Interviewer: The target is the protein with UniProt accession Q9ZU90: MKTELEEEEEEEWRSVHEVLLIVLPYLHSLFELLSMIRVSRSLRDAIRDETALWTKLVIEPPLSSRLTDDILSEFSSKSAGKLKTLILRQCLMVTNKGLRRVVDANPLITKIIVPGCSGLTPEGIMECVESLSKNNHKLETLHINGVNGFTKQHLSALYTYLSSEGTIDLEVCPKCDEVRMIPSCSRESCNQKQRKCRGCWLCIPRCAECAVCLVGSDTESQEAACGNDDVLCLECWLVLPKCRFCNKPYCTNHSSRRHEIAITDAASRPSFECEACYYRAGTNPYEVDYQI

The starting design is a 100-residue minibinder: TDQERINDYMQEANELQDEGNYELAVLMFFLAIFISREHNDKTMVAQIYNRLATLFSQMGNHELAIWWYRFALDVATELGDQETIFDVRDELERIKSQHE

A model of the two together, with the target as the first chain:
């Protein structure tokens, strides 16, 4: 028979606050934080009071579609000027003014990661980075893919504000001489140091799923269901789910376009139909079905 | 092992959820998610997203429940896990029919 002391030791539970401190290093996004805040007033208050949470602000889908400059200022203000990492993915409603307000209020920022924020401009980015360079502060990471209009002059100027090991996710493409993102290729035969497949998406045909290059006589491309002449390497084609009718897969980024086919037989495997096969029977191609 | 830790966190979270202790349940679910993501266990991630959605539905927060179900659906679709896809869609329709 267990003693009362042994039962008390076995039933010793961490408080909500103690468990939250264990969870803190693993929190990724604002959506996760907001979900926990909606659980209880106790969690909301504990999260509000924990200043370490607010040195990183990560906003991505689904929240990114609703993020305005004013909402961005509201959430960034919770850092009380101590924000170090700002990540905004596909935040189309954020403008140069909104970004500048965050940067001006947070002089310790070392990482700005804003992929797909098409409301930003090279000039707005330059102003923010110039503002951060004051007082010998050095930006470590600048990811700006999806902001249109960067020139070689912009890129050269940006590097003058970064730390010596700082990174920018845009480069001068060696094939077209434009400032572009240049994907990594994981093929052993295409070591990036050899530079044979080094080029932007417009210059080098690549797998839509894994970005490995599809150049050379010994590589074959496989047709994807994604359209726009998207192709896949054989390895990705083999593992991606296929349309029941045409046997073509979507890449992961386009997987939402699948029309799922209901299970009609207990022995049947679930499957899907791609948009092309779904509309082949003469249906109106101008209608968009967003339903999952 | 990490798999045993995931299973323990999930069992404890489910028990806490059944008892109405949503504060600790949600935290235990997040601990399981973080380990599952580190091991790229997408099947487990989809299951935990589904459990989080159910938790928010039980709390009456249907907007969050719908979004966590959509996250589960996205991962299940990537995996081709039609059983999970149909289960999640049934739950989404149930929520819509009750709270229109």
């Amino acid at each position: 028979m267990k003693t009362e002391l042994e039962e008390e030791e076995e039933e010793e539970w961490r408080s909500v606050h103690e468990v939250l401190l264990i969870v803190l290093p693993y929190l990724h996004s604002l959506f996760e934080l907001l979900s926990m805040i909606r659980v209880s007033r106790s969690l909301r208050d504990a999260i509000r009071d924990e200043t370490a949470l607010w040195t990183k602000l990560v906003i991505e889908p689904p929240l990114s579609s609703r993020l305005t400059d004013d909402i961005l200022s509201e959430f960034s203000s919770k850092s009380a000027g101590k924000l170090k990492t700002l990540i905004l993915r596909q935040c189309l409603m954020v403008t140069n003014k909104g970004l500048r307000r965050v940067v001006d209020a947070n002089p310790l920022i070392t990482k700005i990661i804003v992929p797909g924020c098409s409301g930003l401009t090279p000039e707005g980015i330059m102003e923010c980075v110039e503002s951060l360079s004051k007082n010998n502060h050095k930006l470590e990471t600048l990811h700006i893919n999806g902001v249109n209009g960067f020139t070689k002059q912009h890129l050269s100027a940006l590097y003058t504000y970064l730390s010596s090991e700082g990174t920018i996710d845009l480069e001068v493409c060696p094939k077209c001489d434009e400032v572009r993102m240049i994907p990594s290729c994981s093929r052993e035969s295409c070591n990036q140091k050899q530079r044979k497949c080094r080029g932007c998406w417009l210059c080098i045909p690549r797998c839509a799923e894994c970005a490995v290059c599809l150049v050379g006589s010994d590589t074959e491309s496989q047709e994807a269901a994604c359209g726009n002449d998207d192709v896949l390497c054989l390895e990705c084609w083999l593992v991606l789910p296929k349309c029941r009718f045409c046997n073509k897969p979507y890449c992961t980024n386009h997987s939402s376009r699948r029309h799922e086919i209901a299970i009609t037989d207990a022995a049947s495997r679930p499957s899907f139909e791609c948009e092309a096969c779904y509309y082949r029977a003469g249906t109106n191609p101008y209608e968009v079905d967003y339903q999952i | 092992t990490d798999q045993e830790r995931i299973n323990d966190y999930m069992q404890e979270a489910n028990e806490l959820q059944d008892e109405g202790n949503y504060e600790l349940a949600v935290l235990m679910f997040f601990l399981a998610i973080f380990i599952s993501r580190e091991h790229n266990d997408k099947t487990m991630v989809a299951q935990i997203y589904n459990r989080l959605a159910t938790l928010f539905s039980q709390m009456g927060n249907h907007e969050l429940a719908i979004w966590w179900y959509r996250f589960a659906l996205d991962v299940a679709t990537e995996l081709g896990d039609q059983e999970t896809i149909f289960d999640v869609r049934d739950e989404l329709e149930r929520i819509k029919s009750q709270h229109e």

Where do they meet?

Designer: Mostly along the binder's second and fourth helices. The second lays L24, L27, F30 and F34 over a hydrophobic patch that includes target V16, V19, V23 and M36. The fourth gathers L64, W67, W68 and F71 around target F31, with the target's R38 and R66 nearby. All structures and binding outcomes here are computed, not measured.

Interviewer: What do I33M in helix 2 and F86Q in helix 5 do?

Designer: Predicted binding is essentially unchanged. Methionine just reaches target E32, where isoleucine has no lasting contact, and neither residue at 86 engages the target steadily. The start remains the reference, the best design so far, on which each replacement is made.

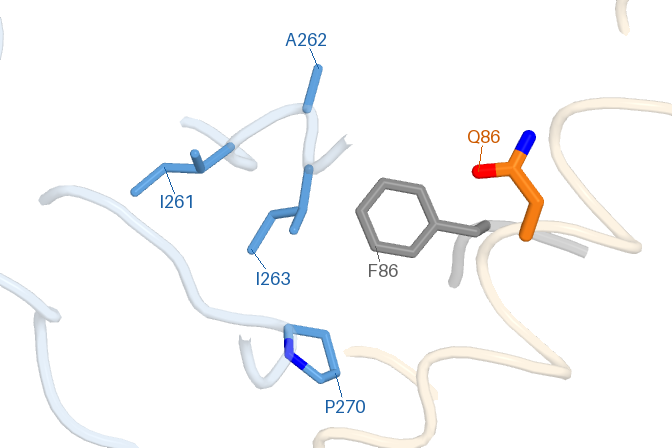
F86Q, with the old side chain gray, the new one orange, and target I261, A262, I263 and P270 blue. In every panel, a dashed line is a polar contact in that particular model; the text follows the consensus of the predictions, so the two can differ.

Interviewer: And E63D in helix 4, with F86Q?

Designer: It ranks about the same and is not kept. The shorter acid trades a salt bridge with target R66 for one with target R38, plausibly an even exchange. Binder N61 also gains a hydrogen bond to that R38, while position 86 stays out of contact.

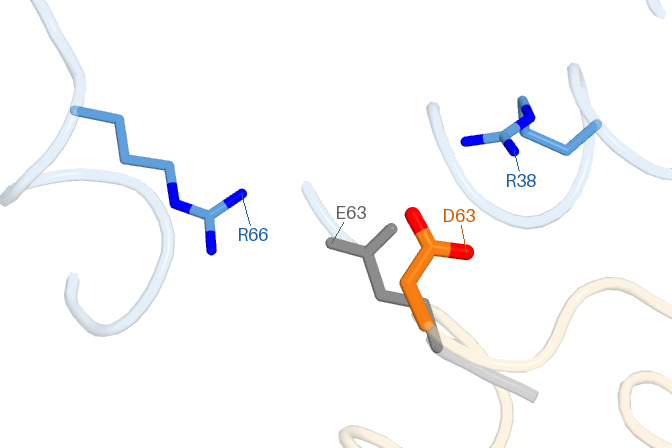
E63D beside target R38 and R66.

Interviewer: What about L64F, also in helix 4, with F86Q?

Designer: Predicted affinity holds level, so the reference stands. Leucine rests against target F31, S35 and R38, and the larger ring adds target L34. Touching more of the surface does not automatically improve a design.

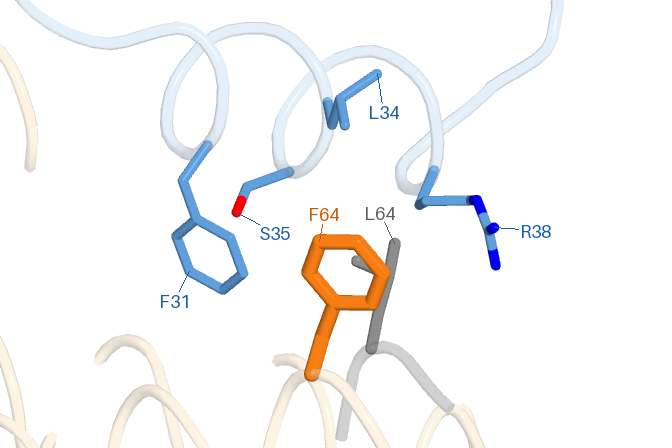
L64F among target F31, L34, S35 and R38.

Interviewer: How does I33L fare alone?

Designer: It is predicted to strengthen binding, and this design becomes the reference. Leucine grazes target E32, which isoleucine does not, but methionine does that too without benefit, so the contact is no explanation. Leucine suits a helix better than beta-branched isoleucine and is less flexible than methionine, so it may steady helix 2.

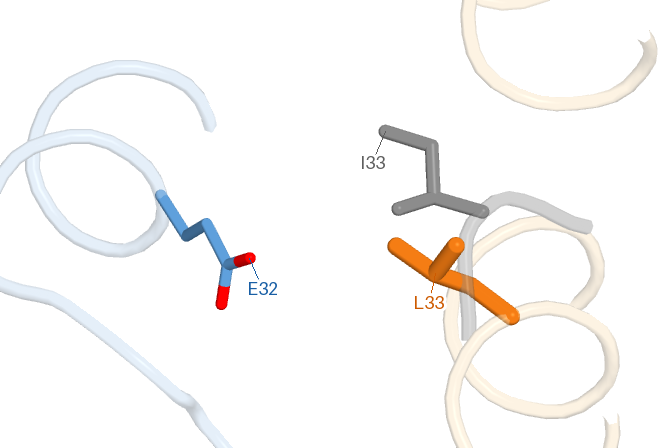
I33L next to target E32.

Interviewer: With L33 in place, what does F86Q do by itself?

Designer: It is expected neither to help nor to hurt. The phenylalanine's faint contact with target I263 disappears, suggesting that it contributes little. F86 stays.

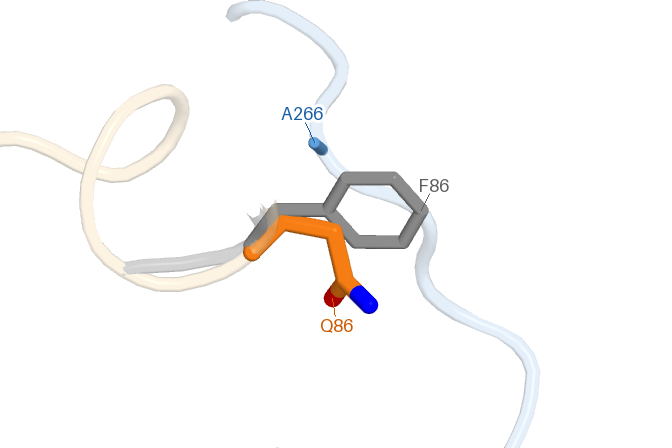
F86Q near target A266, with the old binder laid onto the new pose.

Interviewer: Suppose F30M in helix 2 comes with L33I and F86Q.

Designer: Predicted affinity falls, and the reference is retained. Methionine covers target E32 and M36 as the phenylalanine does, and position 86 still skims target I263, but position 33 loses its light touch on target E32. Undoing the favorable leucine could account for the fall, so F30M cannot be singled out.

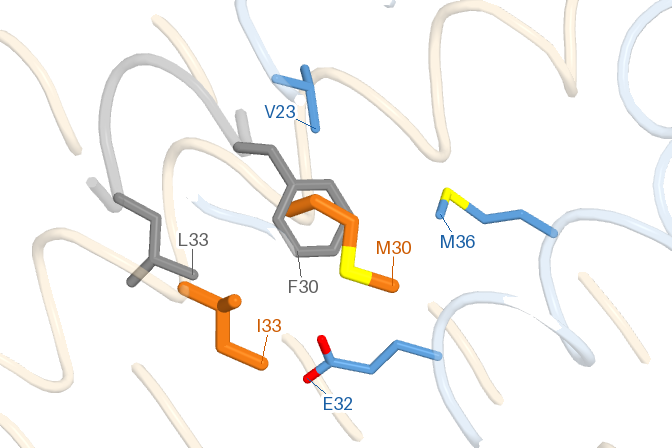
F30M and L33I with target V23, E32 and M36.

Interviewer: And T77D in helix 4, with L33I and F86Q?

Designer: That ranks worse and is dropped. Aspartate keeps threonine's contact with target R258 but brings a negative charge close to target E260, where repulsion may cost something. Binder Q86 now lies against target I263 and P270. Since L33 is lost again, the aspartate's own share is uncertain.

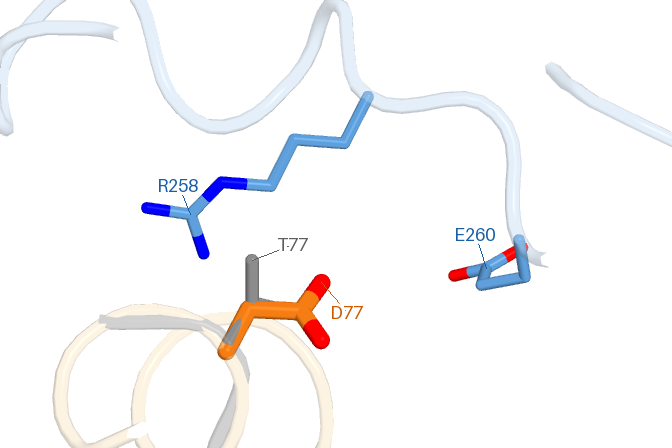
T77D with target R258 and E260, the old binder superimposed on the new pose.

Interviewer: What happens with N61E, in the loop before helix 4, plus W67Y and F71L within that helix?

Designer: Predicted binding is slightly improved, and all three enter the reference. Asparagine hardly reaches target R38, whereas the longer, charged glutamate lies against it and forms a salt bridge. Tyrosine keeps tryptophan's contacts with target F31 and P62 and adds a hydrogen bond to target R66. Leucine at 71 retains target F31 and P62 as well. The new polar pairings are a plausible cause, though the replacements are not separated here.

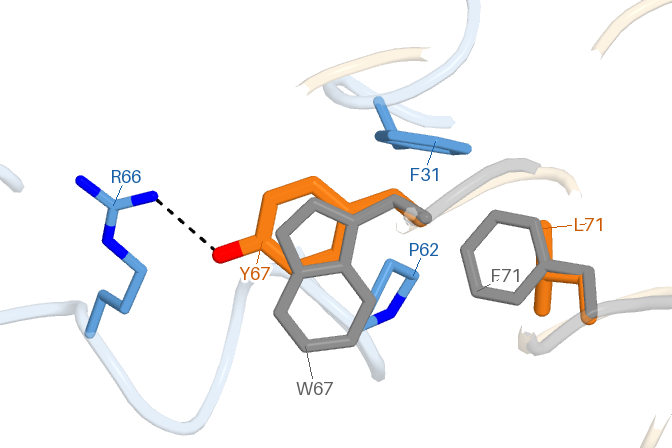
W67Y and F71L with target F31, P62 and R66, the old binder overlaid on the new pose.

Interviewer: How about M59L in helix 3, together with L64F and F86L?

Designer: The ranking hardly moves, so none is carried forward. The new leucines preserve the old contacts, 59 with target V39 and 86 with target I263. The ring at 64 again adds target L34. Elsewhere, binder E23 gains a hydrogen bond to target S42 while binder E63 loses its salt bridge to target R66, so gains and losses may cancel.

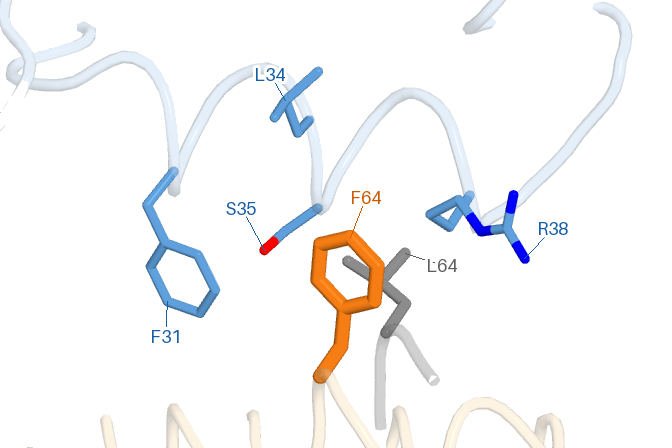
L64F facing target F31, L34, S35 and R38.

Interviewer: What does F86Q alone do on this reference?

Designer: Predicted binding is about the same, and F86 remains. Both side chains rest on target I263, so that contact does not seem to need an aromatic ring. A salt bridge also appears between binder R5 and target E6, with no evident benefit.

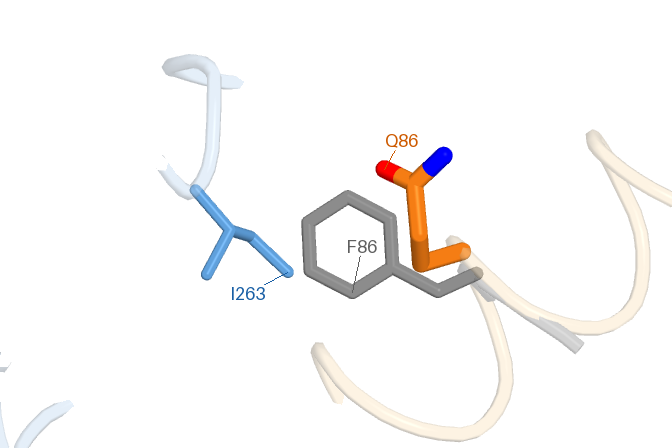
F86Q alongside target I263.

Interviewer: And I35R in helix 2, paired with L64F?

Designer: Predicted affinity rises slightly, making this the reference. Neither isoleucine nor arginine at binder position 35 holds a contact with the target, while F64 adds target L34 to leucine's contacts. Elsewhere, binder L27 gains target L43 and binder F86 leaves target I263. Earlier designs with L64F rank level, so the gain may come from the arginine acting indirectly or from the combination. The contacts do not settle it.

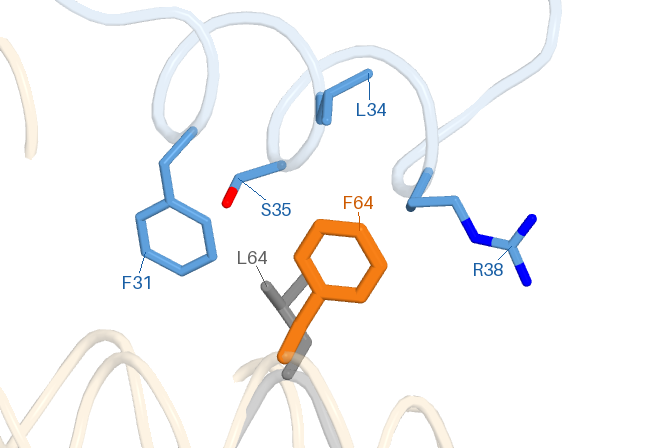
L64F set against target F31, L34, S35 and R38.

Interviewer: With R35 and F64 in the binder, how does F86Q come out?

Designer: It ranks level with the reference, which stays. Here phenylalanine has no stable partner, and glutamine only brushes target A262. Position 86 looks peripheral.

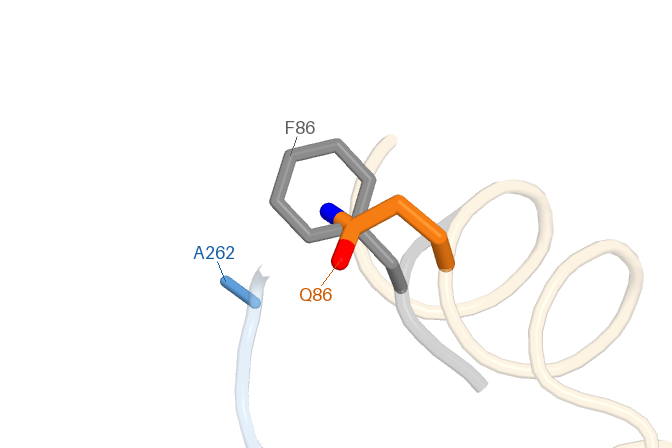
F86Q close to target A262.

Interviewer: What if Y67W restores the tryptophan?

Designer: Predicted affinity is much the same, so Y67 is kept. Both rings contact target F31, P62, L63 and R66, but tryptophan lacks the hydrogen bond to that arginine. The bond therefore appears dispensable here, a caution against crediting it for the earlier gain.

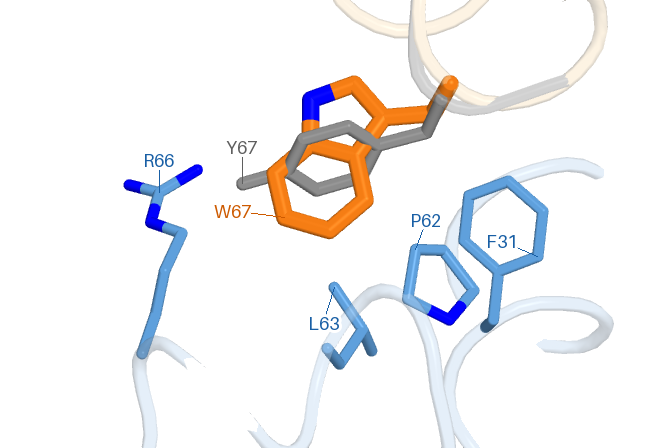
Y67W among target F31, P62, L63 and R66.

Interviewer: And Y67W with R5E in helix 1 and I85F in helix 5?

Designer: There is no appreciable change in predicted binding, and the reference holds. Position 5 has no steady target contact with either charge, position 85 meets target E260 with either side chain, and tryptophan again gives up the hydrogen bond. Binder R89 loses its salt bridge to target E260 as binder V26 gains target M36, a rearrangement that seems tolerated.

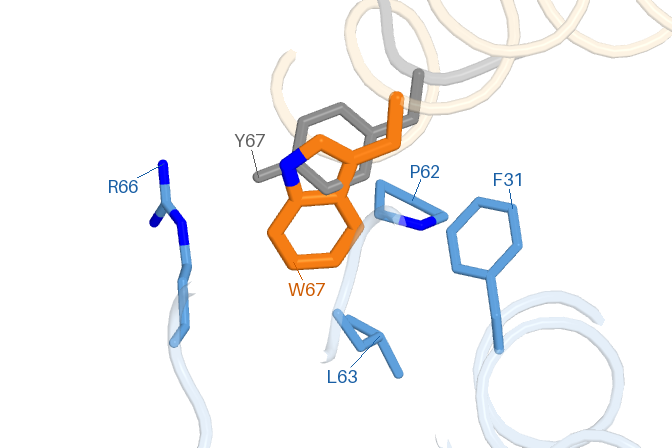
Y67W shown with target F31, P62, L63 and R66.

Interviewer: What comes of A25G in helix 2, with E61W and F64A?

Designer: Predicted binding is greatly reduced, and the binder shifts on the target. Tryptophan at 61 spreads over target L34, S35 and R38 but cannot form glutamate's salt bridge. Alanine at 64 keeps only glancing contact with target F31 and S35. Binder W68 also loses target F31, and binder L27 loses target V23. Position 25 contacts the target in neither form, though glycine may loosen its helix. Hollowing out the interface is a likely contributor, but any of the three could matter.

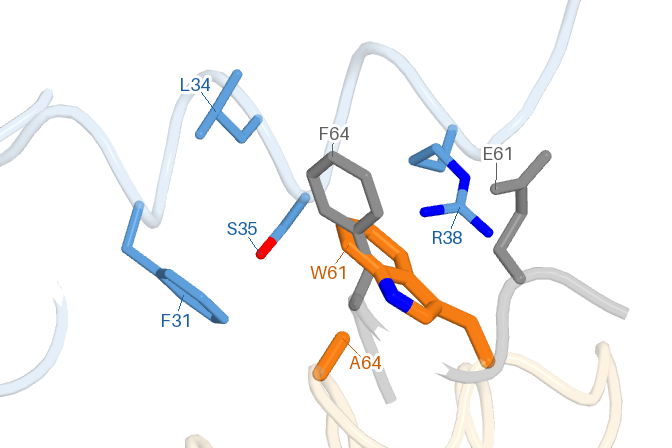
F64A and E61W with target F31, L34, S35 and R38.

Interviewer: Which design ranks best overall?

Designer: The one carrying I33L, I35R, N61E, L64F, W67Y and F71L. It ranks far better than the start, and its interface is predicted with confidence. Its sequence is: TDQERINDYMQEANELQDEGNYELAVLMFFLALFRSREHNDKTMVAQIYNRLATLFSQMGEHEFAIYWYRLALDVATELGDQETIFDVRDELERIKSQHE

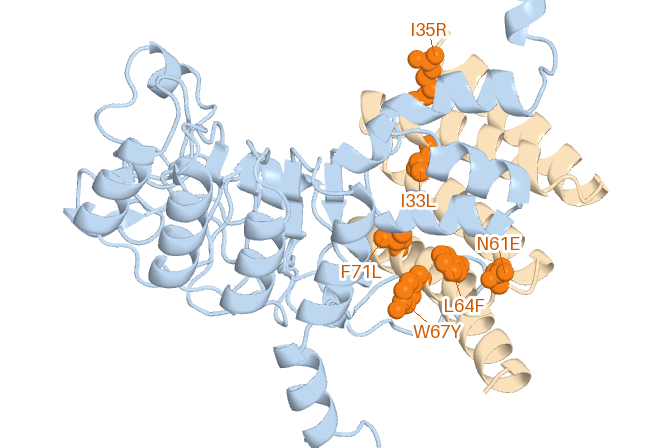
The whole final complex, with the target pale blue, the binder pale orange and side chains that differ from the start as orange spheres.

Interviewer: So what does this target want from a binder?

Designer: The predictions favor hydrophobic faces edged with complementary polar groups. On binder helix 2, L24, L27, F30, L31 and F34 cover the patch around target V16, V23 and M36, though none is varied alone. Leucine is preferred at binder position 33 despite its marginal contact. Around target F31, the favored binder has a bulky hydrophobic residue at 64, tyrosine or tryptophan at 67, W68 and a hydrophobic residue at 71. At the edges, binder E61 pairs with target R38, binder R37 pairs with target E32, and binder E23 hydrogen-bonds to target S40 and S42. Binder position 86 is permissive.

The predictions disfavor returning to isoleucine at 33 and, most strongly, combining a small residue at 64 with tryptophan in place of the acid at 61 and glycine in helix 2. An acid at 77, close to target E260, is also suspect, although its effect is never isolated.